A binder for the threonylcarbamoyl-AMP synthase of Legionellales bacterium faces a site where greasy side chains lie among lysines and arginines. It has to cover the nonpolar surface while finding partners for any charges it takes out of water.

Target sequence: MSSQIDLDLIASLLSDGKIIAYPTESCFGLGCDPDNEHALNKILTLKQRSIEQGVIIIGDSFHQLQQYCHSLTTDEVSQMENAWPGPTTYIVPSSTHHWLRGKHSSIGIRVPGHDLARQICTIFAKPIVSTSANPHGLESAKTASMVRHYFHDQVDYIVDEEVGGRQLPSQIVDLKTGKILR

Starting binder: RKFSPEEKALLRAFRRQKGNEDEAIDMAMALIDLREGNKLSPSQMAIVERYQEKAAQGEFENFYFDDE

Co-folded model of the target and the binder:
């Protein structure tokens, strides 16, 4: 293992509309530039996932995520910032790109606890799309080898590092009501 | 608005699942759409129906234990 992952290469690939696989707390995720519809459609095709479902985005801070959200109060922002970095996904109002929101007027956002995932967002200087690295109906990939088995050369780059040790699912909160959904 | 009793039962069933993160986000969005009165897509209806079955089973199990 290199003591330094080539973050500049990863950011360049994302800027070029490429798809990466990267470790998260529990499994590998697929990521792309959230502003690149073609890249997102490639992910949806690999996963056999409908565009209507929407996807979440992850970032290194709320500041990075805020352009994808609207109608948030100072107290609501503070609530999210108090939970982050961490395993909590907030569902927030959004009028961003339809390929991120699907049919919804909201989007899921998170500043993840996994350091590498945040570092990728920092060097890319934007959020990235986050969805589990598996075709529909199959288990999530927990290793780079599994990612290669599922997707072969259709994922442009695999960040070959270990997933975090978290076995519990992320918490999901509806921000506008404060209700913990899971 | 507040969740209805049926929606609260769905929420309890959802909270007991450890499942796939994509499915968890999808179910959370479906619960919000139900509360908002938005029309659910066929895929959202399928997810909700699975959790309605789990909710009914969980309430039956709770009732059974509480009575005994």

All structures and binding changes here are computed predictions, not observations. Each design makes replacements in the parent, the best binder so far, and is compared with it.

## Design 1

In helix 2 of the binder, E21 forms a salt bridge with target R110, and A28 rests against target I172 and L181. What do E21Y and A28Y do?

Result: Predicted binding is greatly reduced, and the binder cannot be placed reliably. Losing a charge pair, crowding a small site, or both may be responsible.

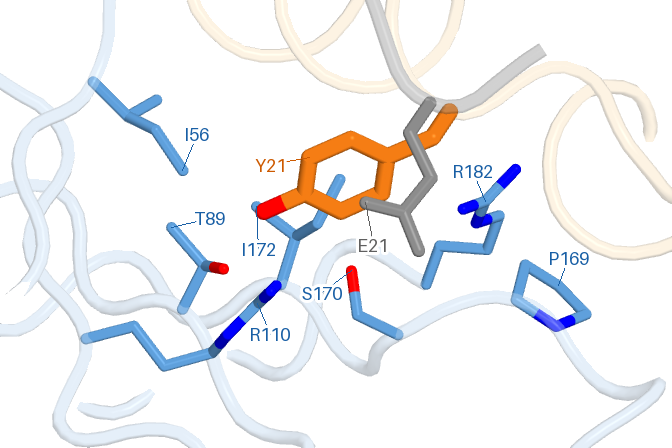
E21Y near target T89, R110 and I172, overlaid on the parent's pose, with the old side chain gray, the new one orange and target residues blue. Each close-up shows one of several predicted models, with close polar atoms joined by dashes; only those that persist from model to model count as bonds in the text.

## Design 2

Further along helix 2, D33 pairs with target K103 and hydrogen-bonds to H104, while R35 pairs with target D174. How does D33L with R35K fare?

Result: It is predicted to bind much worse, with no dependable pose. Leucine cannot make aspartate's polar bonds, and lysine may not reproduce arginine's geometry.

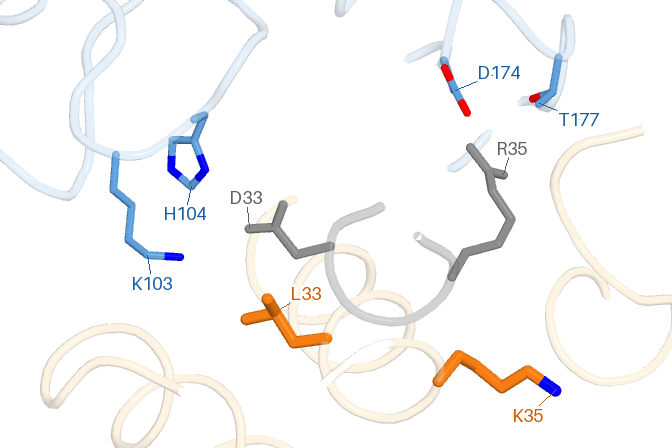
D33L and R35K with target K103, H104 and D174, overlaid on the parent's pose.

## Design 3

The backbone of loop residue K39 and the side chain of Q44, in helix 3, both hydrogen-bond to target K103. What follows from K39E and Q44R?

Result: The pair is predicted to destabilize the complex, and the pose is uncertain. Arginine may be repelled by K103, though K39E could contribute.

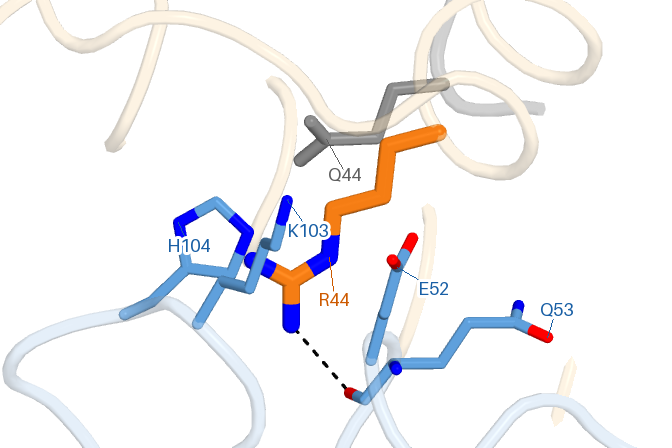
Q44R beside target Q53, K103 and H104.

## Design 4

The binder's I47, in helix 3, grazes target Q53. Does I47H matter?

Result: Predicted binding is reduced, and no reliable pose emerges. So faint a contact does not explain the loss.

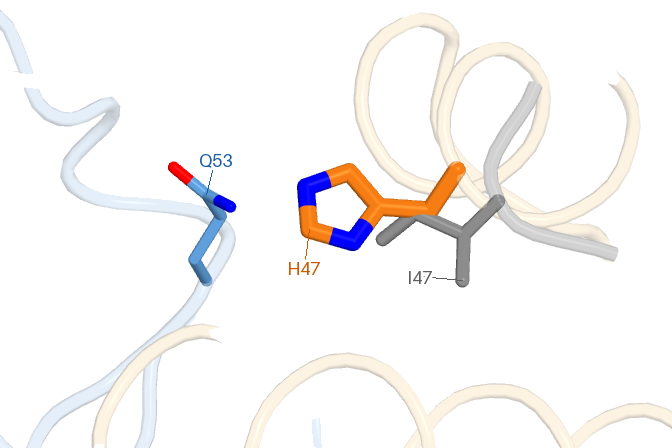
I47H beside target Q53.

## Design 5

Loop residue N20 lightly touches target S132, N134 and S140. What is the effect of N20D?

Result: Predicted binding is greatly improved, and this design becomes the parent. D20 hydrogen-bonds to target S132, and binder E36 gains a salt bridge with target K176. A carboxylate is a strong hydrogen-bond acceptor and probably suits this basic site.

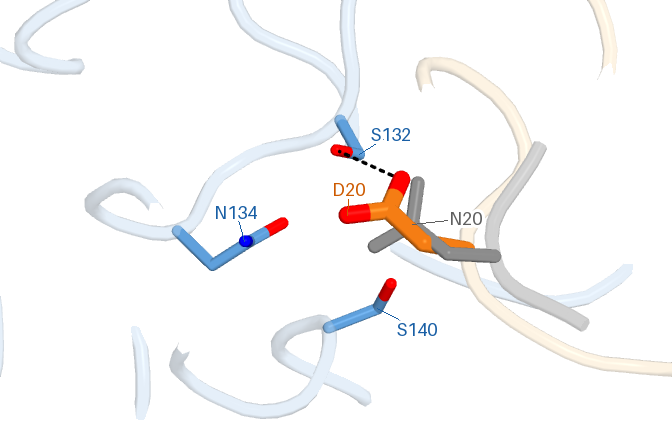
N20D with target S132, N134 and S140.

## Design 6

F14, in helix 1, lies against target L181 and R182. R35 pairs with target D174 and here also hydrogen-bonds to T177. What about F14Y with R35D?

Result: This design is predicted to bind worse. Y14 keeps only R182, and D35 pairs with target K179 instead. Those lost contacts may outweigh the new salt bridge and new hydrogen bonds from binder G19 to target S140.

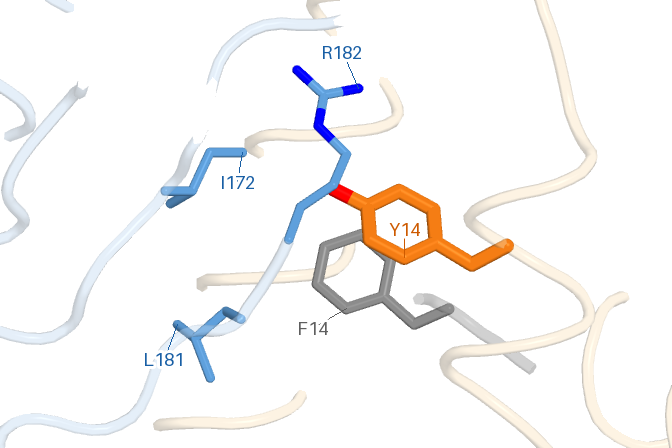
F14Y with target I172, L181 and R182.

## Design 7

Loop residue S41 leans on target K103, and S43, in helix 3, now only brushes target Q53. How do S41A and S43V change things?

Result: Together they are predicted to stabilize the complex, and both are kept. V43 sits against Q53, while A41 only skims target E52 and K103 and the E36 salt bridge disappears. Better nonpolar contact with Q53 is a plausible gain.

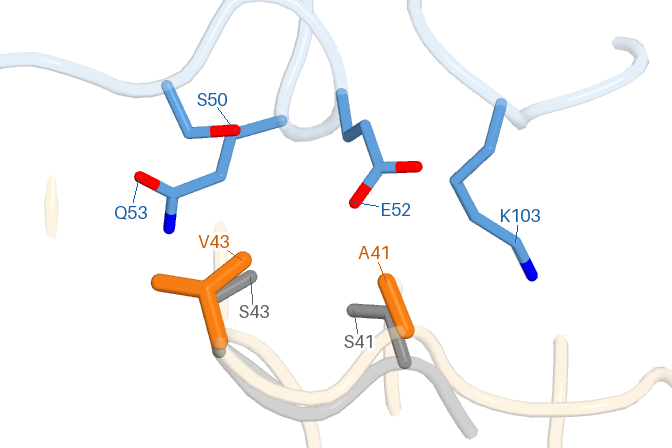
S41A and S43V with target E52, Q53 and K103.

## Design 8

A28 still meets target I172 and L181, and D33 still bonds to target K103 and H104. What happens with A28S and D33F?

Result: Predicted binding is sharply reduced, with no trustworthy pose. Both may be mismatches: a hydroxyl on greasy surface, and a nonpolar ring where a charge pair was.

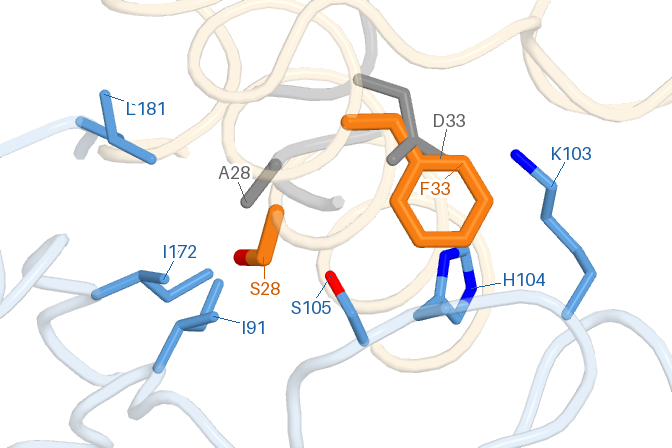
A28S and D33F with target K103, H104, I172 and L181, overlaid on the parent's pose.

## Design 9

L11, in helix 1, contacts target L181, and V43 contacts target Q53. What comes of L11A and V43T?

Result: They are predicted to destabilize the complex severely. T43 still meets Q53, but A11 has no lasting contact, and binder F3 and R15 lose contacts too. Helix 1 may have loosened, although the replacements are not tested separately.

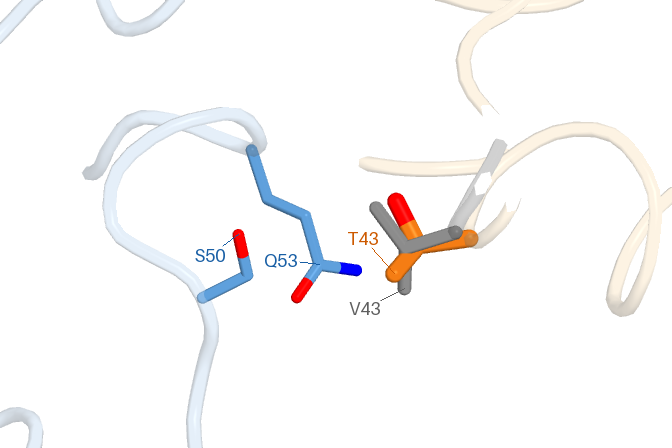
V43T with target S50 and Q53.

## Design 10

D26, in helix 2, pairs with target R49 and hydrogen-bonds to Q53. Loop residue L40 grazes target K103. How does D26Y with L40I compare?

Result: It is predicted to bind far worse. Y26 lies against target R49, Q53 and G54 and bonds to the G54 backbone, while I40 loses touch. The ring seems a poor substitute for the charge, even though binder D20 now pairs with R49.

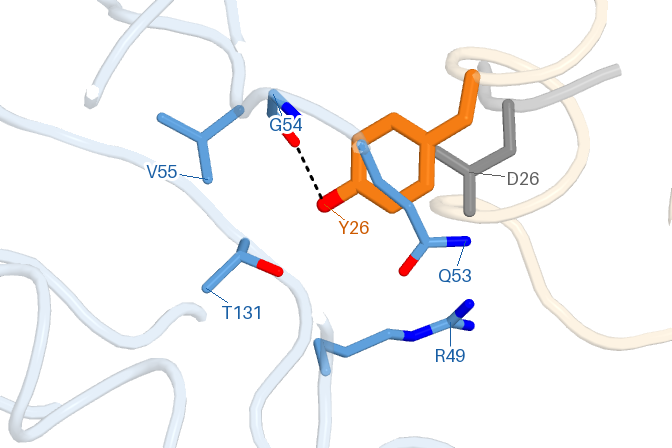
D26Y with target R49, Q53 and G54.

## Design 11

In this parent, D20 only brushes target S132, N134 and S140, and R35 pairs with target D174. What do D20R and R35K bring?

Result: Predicted binding is much reduced, and the pose is unresolved. Reversing the charge at position 20 probably hurts, but R35K may share the blame.

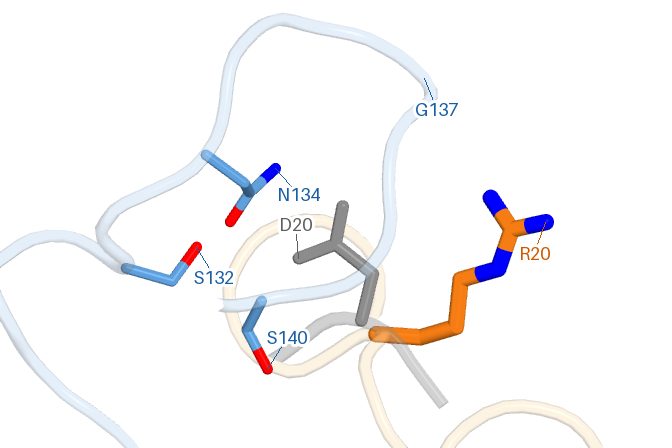
D20R with target S132, N134 and S140.

## Design 12

D33 engages target K103 and H104, whereas K54, in helix 3, has no regular target contact. What is the effect of D33L with K54Q?

Result: The design is predicted to bind much worse and cannot be positioned with confidence. Since K54 lies outside the interface, losing the bonds of D33 is the likelier cause.

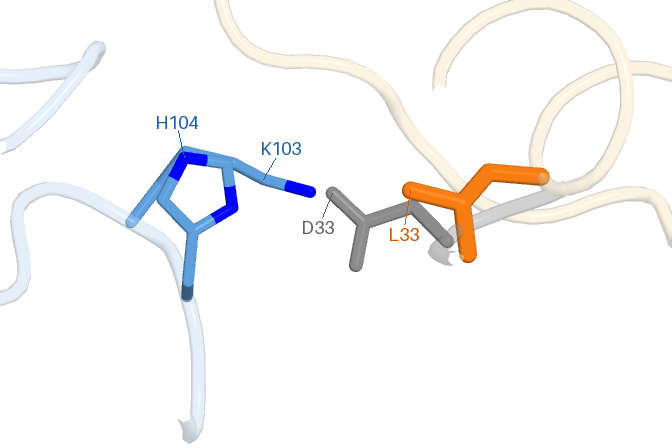
D33L with target K103 and H104, overlaid on the parent's pose.

## Design 13

Loop residue Q17 just reaches target R182, and Q44 hydrogen-bonds to target K103. How do Q17S and Q44E fare?

Result: Predicted binding is improved, and both carry forward. S17 remains marginal, while E44 forms a salt bridge with K103. That charge pair is the likely benefit, consistent with the loss in the design containing Q44R.

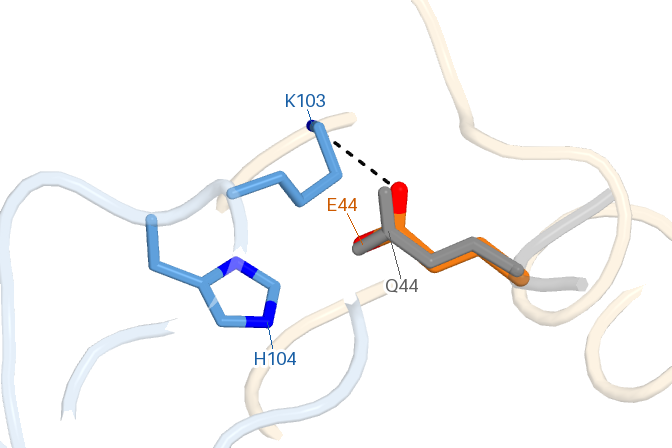
Q44E with target K103 and H104.

## Design 14

F65, in the binder's tail, makes no sustained contact with the target. What does F65L do?

Result: Predicted binding is essentially unchanged, so the parent stays. L65 also remains clear of the target, which probably explains why.

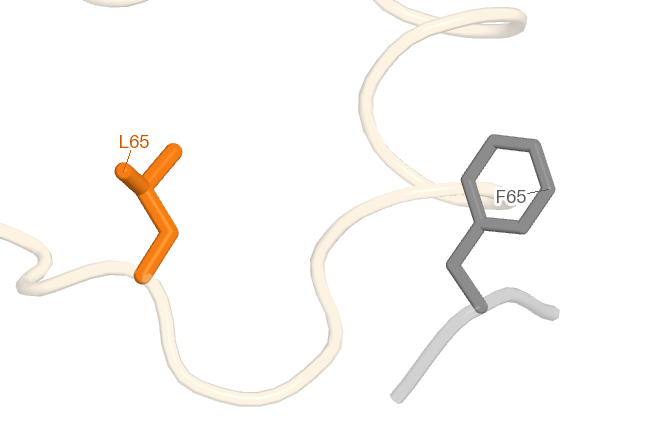
F65L, with the old binder overlaid on the new pose and no target residue close enough to draw.

## Design 15

L11 rests on target L181, and A24, in helix 2, skims target I172 and R182. What follows from L11V and A24G?

Result: The design is predicted to bind about as well as the parent and is not kept. V11 only grazes L181, and G24 stays peripheral. Gains elsewhere, including a salt bridge from binder D22 to target R49, may offset the thinner packing.

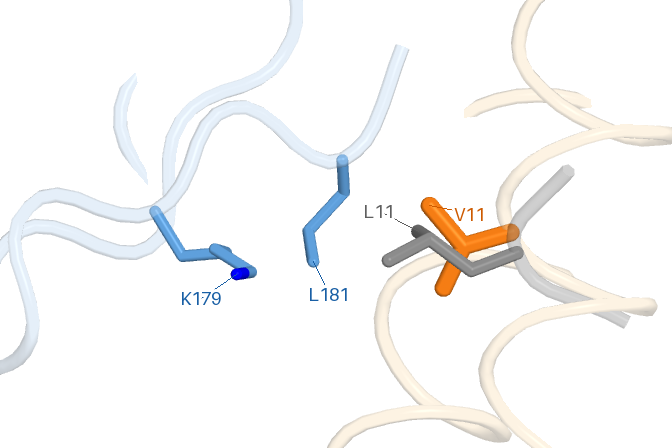
L11V with target K179 and L181.

## Design 16

F14 covers target L181 and R182, and loop residue G19 lightly touches R182. What happens with F14L and G19A?

Result: The pair is predicted to stabilize the complex, giving a new parent. L14 keeps both contacts, the backbones of A19 and S17 hydrogen-bond to R182, and binder A24 settles against it. The smaller leucine, the stiffer alanine, or both may let the loop close around this arginine.

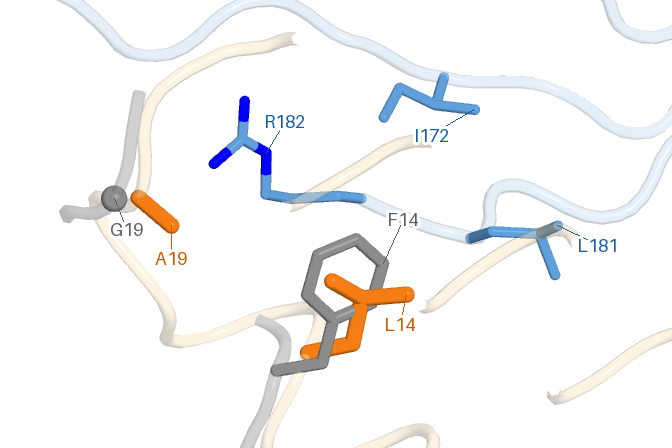
F14L and G19A with target I172, L181 and R182.

## Design 17

A28 sits against target L181, and R35 pairs with target D174. How does A28Y with R35L turn out?

Result: It is predicted to bind far worse. Y28 reaches target I91, D174 and L181 and hydrogen-bonds to D174, but L35 loses contact, and binder F3, L11 and L14 all leave L181. The ring may wedge helix 1 away, compounding the lost salt bridge.

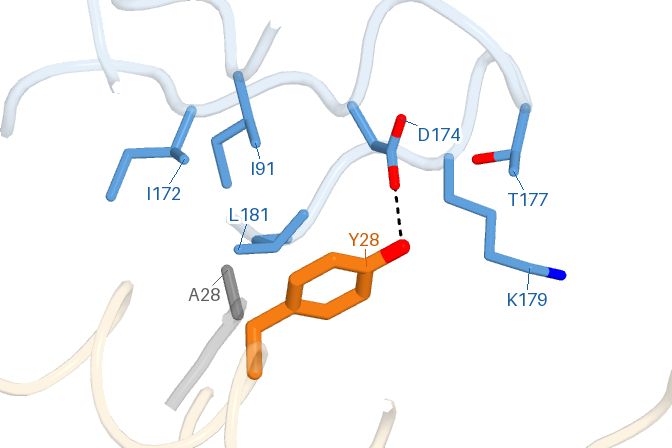
A28Y with target I91, D174 and L181.

## Design 18

A28 contacts target L181, and V43 contacts target Q53. What do A28G and V43I do?

Result: Predicted binding is reduced. I43 keeps Q53, but G28 only brushes target I91 and L181, and S17 loses its bond to target R182. Glycine may leave a gap and weaken the helix, though V43I could also contribute.

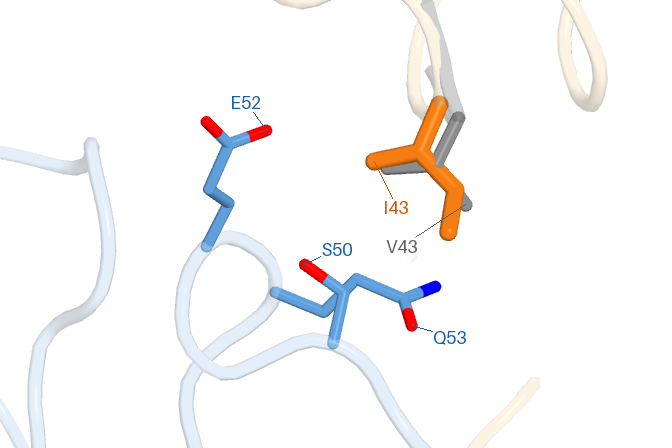
V43I with target S50, E52 and Q53.

## What the target wants

Design 16 is the best overall and is predicted to bind far better than the start, with a confidently modelled interface. It carries F14L, Q17S, G19A, N20D, S41A, S43V and Q44E.

Final binder: RKFSPEEKALLRALRRSKADEDEAIDMAMALIDLREGNKLAPVEMAIVERYQEKAAQGEFENFYFDDE

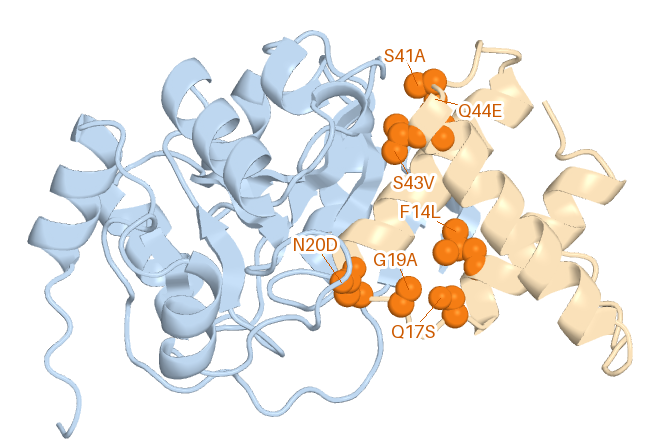
The final complex, with the target pale blue, the binder pale orange and side chains that differ from the start as orange spheres.

The predictions favor a nonpolar center. Binder I25, M29 and I32, never varied here, cover target I56, I91, I107 and I172, while F3, L11, L14 and A28 gather around target L181. Alanine appears to be the right size at 28, since designs with tyrosine, serine or glycine there all lose ground.

Around that center, the predictions favor matched charges: binder E21 with target R110, D22 with K47, D26 with R49, both D33 and E44 with K103, and R35 with D174. Aspartate at 20 is the only improvement traced to a single replacement. Valine at 43 suits target Q53, and the loop backbone at 17 and 19 holds target R182.

The predictions argue against trading these acids for nonpolar or aromatic side chains, placing arginine at 20 or 44, replacing R35, or pulling helix 1 off target L181. Most of those warnings come from paired replacements, so the blame on any one position remains an inference.